# Side-chain swaps in a nanobody against a transposase-like protein

The target is a transposase-like protein from Hyphomicrobiales, possibly a single domain of it.

Target sequence: MLHGAFYRNVFSHVPSTRVREVSHMLKAIHAQESRAAADEKARTVIADLRASRMAKAAHLVEQAVHETLACYTFRTIRSSAS

Starting nanobody: QVQLQESGGGLVQPGGSLRLSCAASGSTFSIIYWGWYRQVPGKERELVATINSDDLTKFADSARGRFTISRGNAKNTVYLQMNNLKPEDTAVYYCWSLYLSGTLEETWGQGTQVTVSS

Co-folded model of the target and the binder:
Amino acid sequence: MLHGAFYRNVFSHVPSTRVREVSHMLKAIHAQESRAAADEKARTVIADLRASRMAKAAHLVEQAVHETLACYTFRTIRSSAS
Amino acid sequence: QVQLQESGGGLVQPGGSLRLSCAASGSTFSIIYWGWYRQVPGKERELVATINSDDLTKFADSARGRFTISRGNAKNTVYLQMNNLKPEDTAVYYCWSLYLSGTLEETWGQGTQVTVSS
Repeated sequence: MLHGAFYRNVFSHVPSTRVREVSHMLKAIHAQESRAAADEKARTVIADLRASRMAKAAHLVEQAVHETLACYTFRTIRSSAS
Repeated sequence: QVQLQESGGGLVQPGGSLRLSCAASGSTFSIIYWGWYRQVPGKERELVATINSDDLTKFADSARGRFTISRGNAKNTVYLQMNNLKPEDTAVYYCWSLYLSGTLEETWGQGTQVTVSS
């Protein structure tokens, strides 16, 4: 599960003019309906952040992918609908 | 949902000062980032100042050295102190916030008019 400390750390490495853009990227990861879709979206976001010279933000997202996506594992188990 | 309410706008002479306030309200939320934007009719909103949860502040070039941004003690209020105001600062000023309420969300205030008349 994503928590405030993760978000605060990521945004401390994002230029203020890019904060809204990055917030939309991060929200898109959370909006996915499955672990696989979220993982694929996260890879795209990481690549986009690197291409935009926000390497530290990208690194933080990459490090958090395992922790971030653990909640999808529980959600997938609960729903068993996939 | 977080709602933002700005106050403190008004008419001021060049060289004067105004302090804008923005209060956030709503159920269970955590503010990650605050921003002040401004908009002149016919133009896009432009960033003026930001403050993050560690009190790191950033300013547009047009505001640097004249404006300061701070958070209130309760963490749900942000202020923009505007000094040495110029006619070019005339705009509607919008409070913006990035917050966490289960998910990451953004919200805007309704705006407050600042008019600097020569």

Numbering runs sequentially along each chain, without an antibody scheme. All structures and binding effects here are model predictions, not experimental findings.

The site spans two helical stretches of the target, one carrying Y7, R8 and F11, the other V19, R20, S23 and K27, and the loop between them, which includes S16 and T17. The starting nanobody sets CDR1 against Y7, R8, F11 and V19, CDR2 against the loop, and CDR3 across both helices. Every swap is in the binder.

## 1. S30R/Y33R/N52M/G102S

This mutant scores far below the starting design, and the model cannot place it reliably. Binder Y33 originally rests against target F11 and V19, while the other swapped residues make little or no contact. A charged arginine plausibly suits that nonpolar patch poorly, though its effect is not isolated.

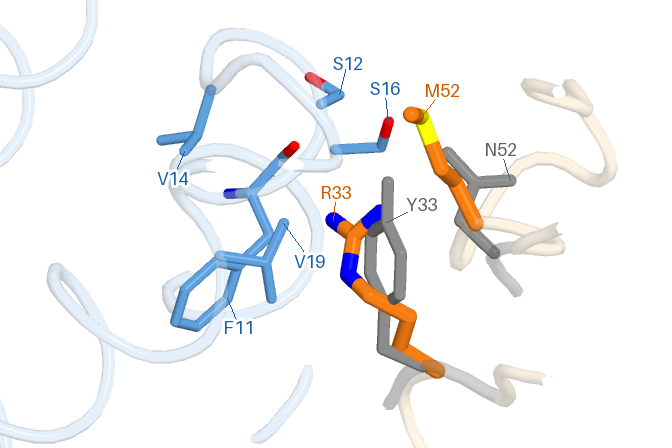
Y33R/N52M overlaid on the earlier pose, with old side chains gray, new ones orange, and target residues including F11, S12 and V19 blue. Throughout, dashed lines are the polar contacts of just the one model drawn; the discussion ignores those that don't recur across predictions.

## 2. Y33Q/L98F

The pair is expected to hurt badly and yields no dependable complex. Binder Y33 and L98 both start against target F11, so losing a ring at one position while adding bulk at the other may spoil a shared fit.

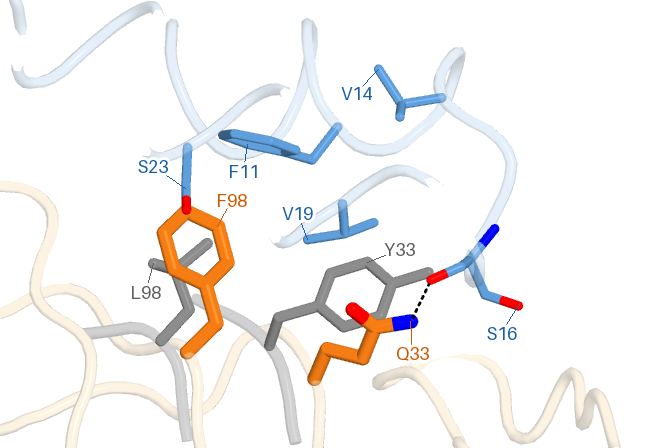
Y33Q/L98F with target F11, V19 and S23.

## 3. F29S/Y33Q/L56V/L100V

These swaps also score far below the start, with no reliable placement. Binder F29 and L56 have no steady target contact, and L100 meets target H3 and Y7. Every mutant so far removes the ring at binder position 33, making that loss a common suspect.

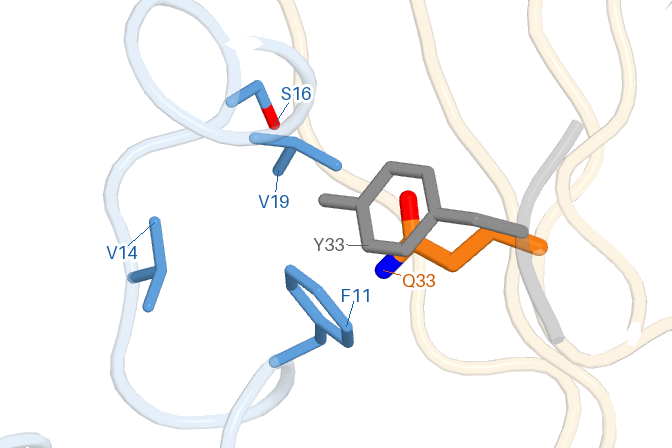
Y33Q with target F11, S16 and V19.

## 4. K58F/L100V

This mutant scores above the start and becomes the working design. Binder K58 touches target S16, whereas F58 covers both S16 and T17, perhaps because a flat ring gives the loop a broader surface. The shorter V100 keeps target Y7 and lets go of H3.

Elsewhere, binder I32 gains target F11, Y33 hydrogen-bonds to target S16, and L104 reaches target L26. Either swap could be responsible.

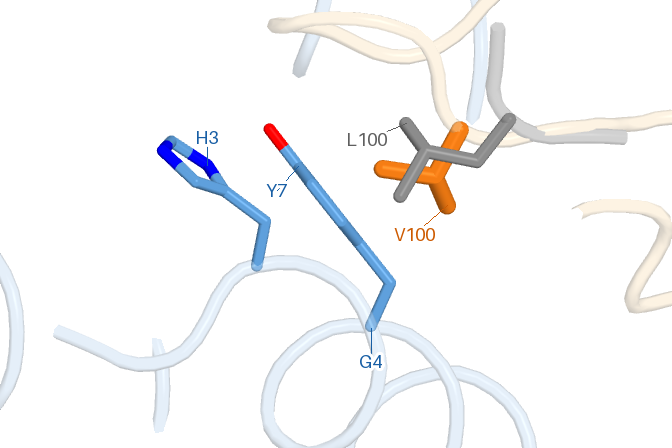
L100V with target H3, G4 and Y7.

## 5. I32F/L98G/T103P/L104Q

The combination falls far below the working design, and its binding mode is uncertain. Beforehand, binder I32, L98 and L104 surround target F11, and T103 touches target H30. Glycine removes a side chain and glutamine adds polarity, which probably weakens the nonpolar cluster, although the other swaps may contribute.

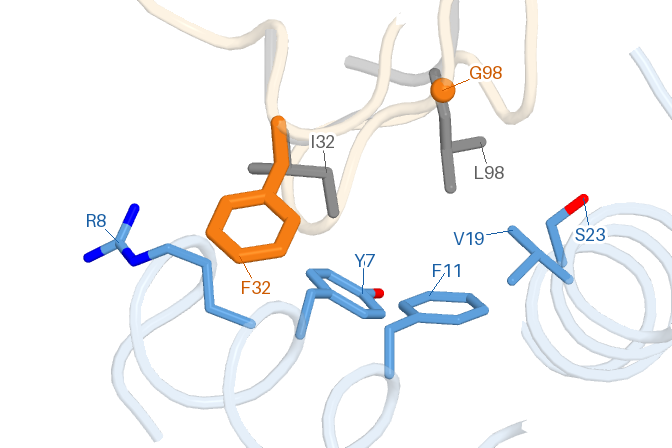
I32F/L98G overlaid on the earlier pose, with target Y7, R8, F11 and S23.

## 6. W34I/F58R

Together these swaps are expected to hurt considerably. Binder R58 keeps target S16 but loses T17, echoing the original lysine. Binder Y33 trades its hydrogen bond to target S16 for one to the F11 backbone, and W96 loses target V19. Position 34 has no steady target contact in either form, but shrinking it could disturb the nanobody's core.

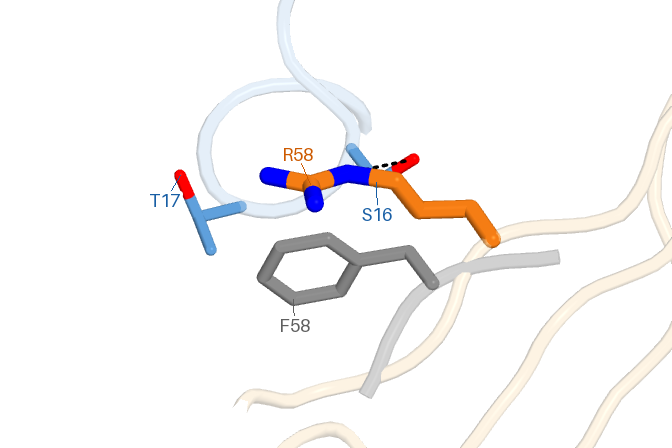
F58R with target S16 and T17.

## 7. V100Y/L104M/E105R/E106W

This mutant scores far below the working design and gives no trustworthy structure. The swaps remove the acids from two salt bridges, binder E105 to target K27 and binder E106 to target R20. An arginine facing that positive helix is a likely cost, and the larger rings may add crowding.

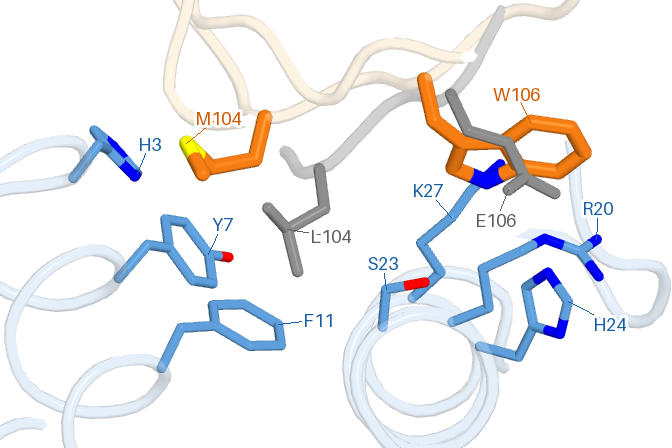
L104M/E106W overlaid on the earlier pose, with target Y7, F11, R20 and H24.

## 8. Y33F/F58Y/L98M/L104I

The result is about level with the working design, which stays. Binder F33 retains target F11 and V19 without the hydrogen bond to S16. Y58 and M98 keep their predecessors' partners, and I104 adds target K27. The interface appears tolerant when rings stay rings and nonpolar chains stay nonpolar.

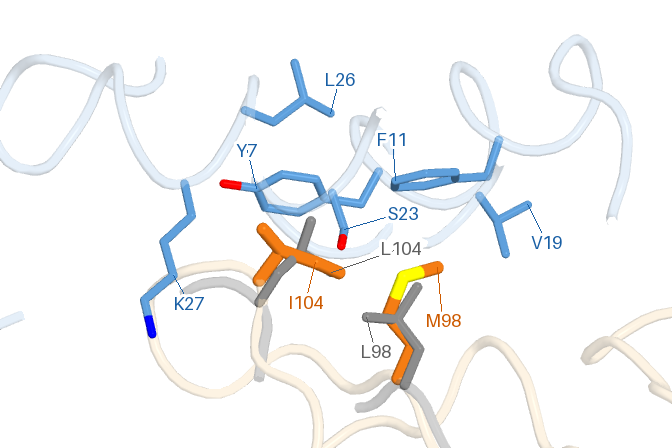
L98M/L104I with target Y7, F11, S23 and K27.

## 9. I32T/F58M/E105Y/E106S

A large drop below the working design follows, with no credible complex. Both acids facing target R20 and K27 disappear again. Binder position 32 also turns more polar beside target Y7 and F11, and position 58 loses its ring, so several costs may combine.

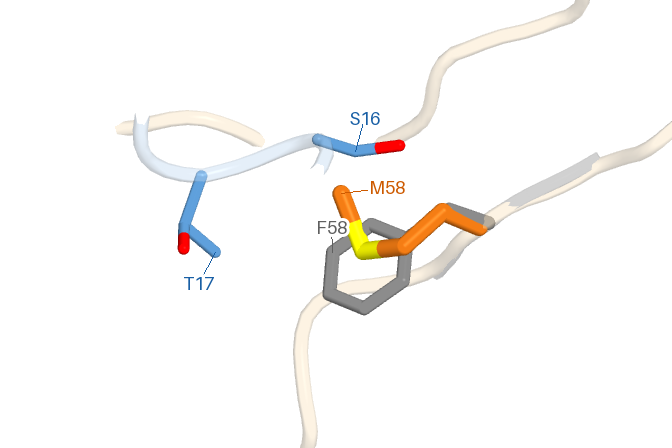
F58M overlaid on the earlier pose, with target S16 and T17.

## 10. E106D

This single swap is expected to help and joins the working design. Binder E106 forms a salt bridge with target R20 and a hydrogen bond with H24. D106, one carbon shorter, pairs with target K27 instead, and binder E105 loses its own bridge there. Binder V100 gains target G4. The shorter acid may let CDR3 settle better, but the contacts do not clearly explain the gain.

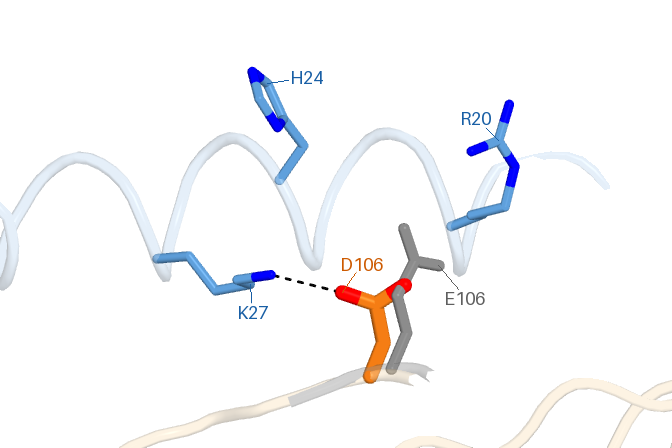
E106D with target R20, H24 and K27.

## 11. L98F

Alone, L98F scores far below the working design. The ring meets target F11 and S23 as leucine does, but binder L104 loses F11, and V100 loses target H3 and G4. New contacts, including binder Y33 with target F11 and binder D106 with target H24, do not compensate. With leucine at 104, the ring may crowd its CDR3 neighbours.

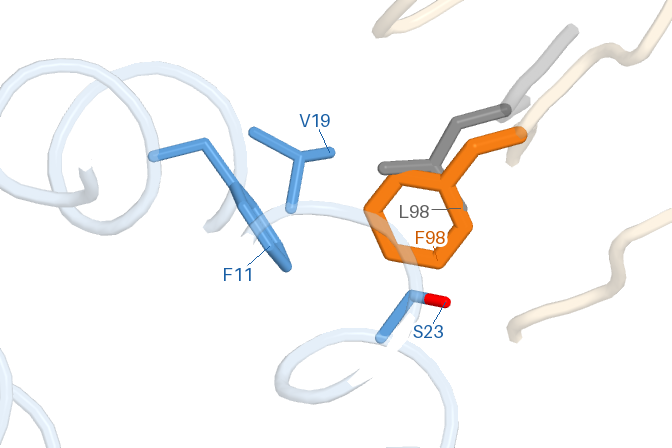
L98F with target F11, V19 and S23.

## 12. Y33F/V100P

The pair is predicted to be roughly neutral and is not kept. Binder F33 stays on target V19 without bonding to S16, while P100 holds target G4 and Y7 but not H3. Again, the ring at 33 seems to matter more than its hydroxyl.

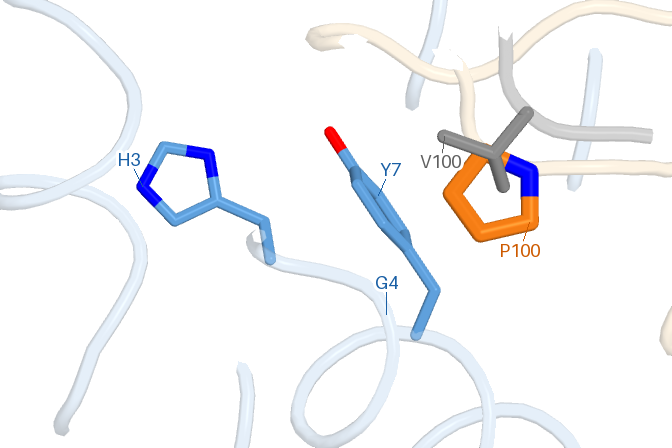
V100P with target H3, G4 and Y7.

## 13. Y33W/W96D/L98I/L104Y

These swaps are expected to hurt severely, leaving the placement unresolved. Binder W96 lies across target V19 and R20, a surface that a small aspartate could hardly cover. Bulkier residues at binder positions 33 and 104 may also overfill the interface.

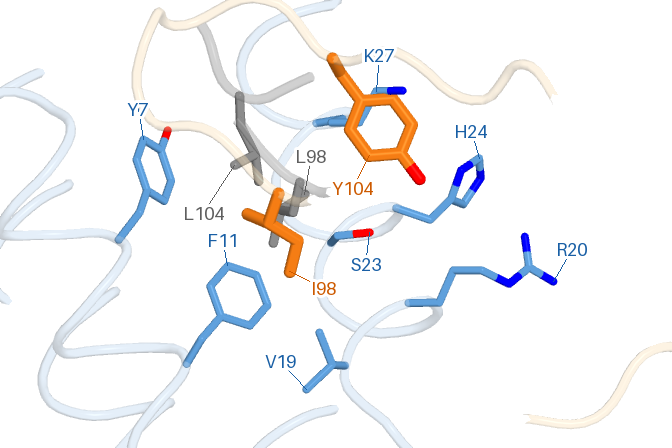
L98I/L104Y overlaid on the earlier pose, with target Y7, F11, S23 and K27.

## 14. I32L/L98R/V100I/G102R

The mutant lands far below the working design, without a dependable binding mode. Binder L98 sits against target F11 and S23, where a charge would probably be costly to bury. G102 only grazes target H3, but another arginine may be unwelcome near this positively charged site.

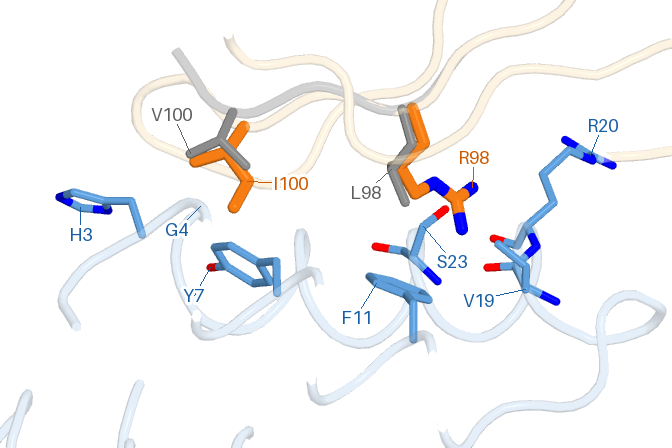
L98R/V100I overlaid on the earlier pose, with target Y7, F11 and S23.

## 15. L104P

By itself, L104P scores below the working design. Proline keeps target Y7, F11, S23 and L26 but loses K27, which pairs with binder E105 again. Binder I32 loses target Y7, Y33 its hydrogen bond to target S16, and V100 target H3. A shorter, stiffer residue may shift how the binder sits.

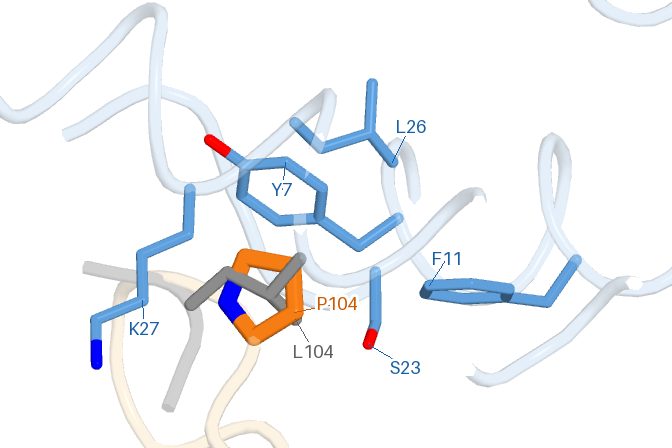
L104P with target Y7, F11, L26 and K27.

## 16. G102A/D106N

This small chemical change is expected to hurt greatly, and no reliable complex emerges. Asparagine resembles binder D106 in shape but lacks the charge for its salt bridge with target K27. Alanine at 102 could also restrict the CDR3 backbone, and the two effects cannot be separated.

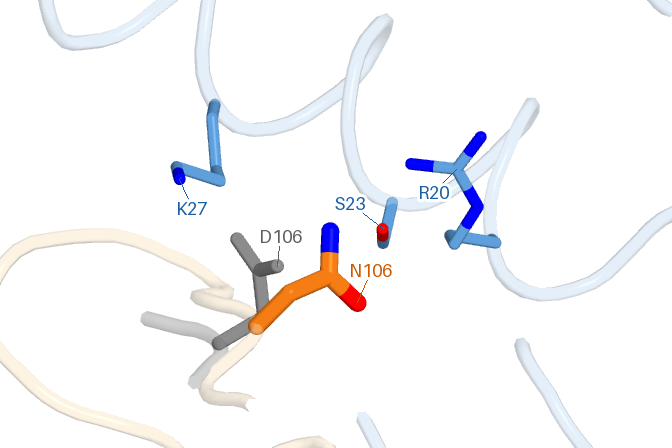
D106N overlaid on the earlier pose, with target R20, S23 and K27.

## 17. L98F/S101A/T103V/L104P

This mutant scores above the working design and replaces it. Binder F98 adds target V19 to F11 and S23. V103 rests on target Y7 and K27, where threonine has no steady contact. P104 gives up target L26 but gains a backbone hydrogen bond with K27, and position 101 still has no steady partner.

Binder Y33 now touches target P15 and bonds to the backbone of V14 and S16, replacing its earlier S16 bond, while binder I32 leaves target Y7 and R8.

L98F and L104P each hurt alone. Compact proline may make room for the ring, but the accompanying swaps, particularly T103V, could also account for the reversal.

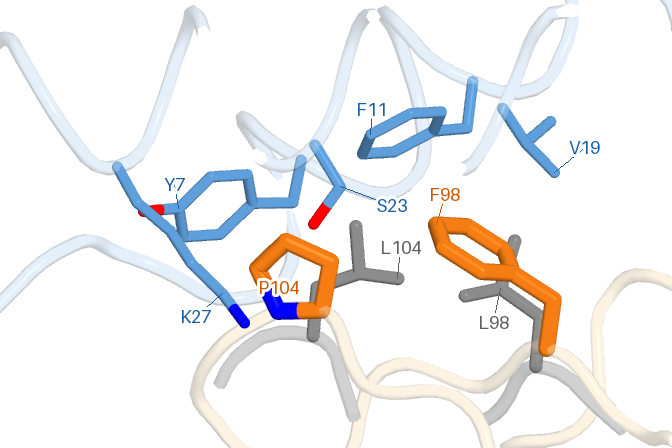
L98F/L104P with target Y7, F11, V19 and K27, the old binder overlaid on the new pose.

## The resulting design

Mutant 17 is the best overall and scores far above the start. It carries K58F/L98F/L100V/S101A/T103V/L104P/E106D, and its interface is predicted with confidence.

Final sequence: QVQLQESGGGLVQPGGSLRLSCAASGSTFSIIYWGWYRQVPGKERELVATINSDDLTFFADSARGRFTISRGNAKNTVYLQMNNLKPEDTAVYYCWSFYVAGVPEDTWGQGTQVTVSS

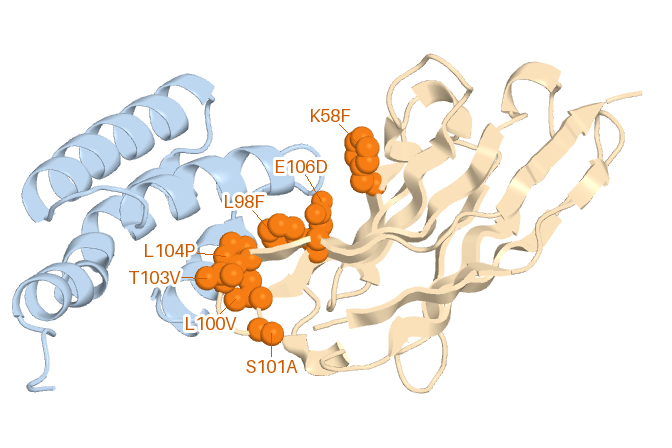
The final complex, with the target pale blue, the binder pale orange, and side chains that differ from the start as orange spheres.

## What this target wants

The predictions favor a closely fitted nonpolar surface over target Y7, F11, V19 and S23. Binder I32, W96 and F98 supply it with the compact V100, V103 and P104. These shapes seem interdependent, since F98 is favored only alongside the swaps at 101, 103 and 104.

Near the target loop, the predictions favor tyrosine or phenylalanine at binder positions 33 and 58, with L47 and T50 also touching the loop. At binder position 106 they favor an acid, aspartate over glutamate. Its partner varies between target K27 and R20, and is R20 in the final model.

The changes to avoid, inferred from mutants with several swaps, are polar or charged replacements in the nonpolar patch, added arginines, oversized rings at 33 or 104, and loss of the negative charge at 106.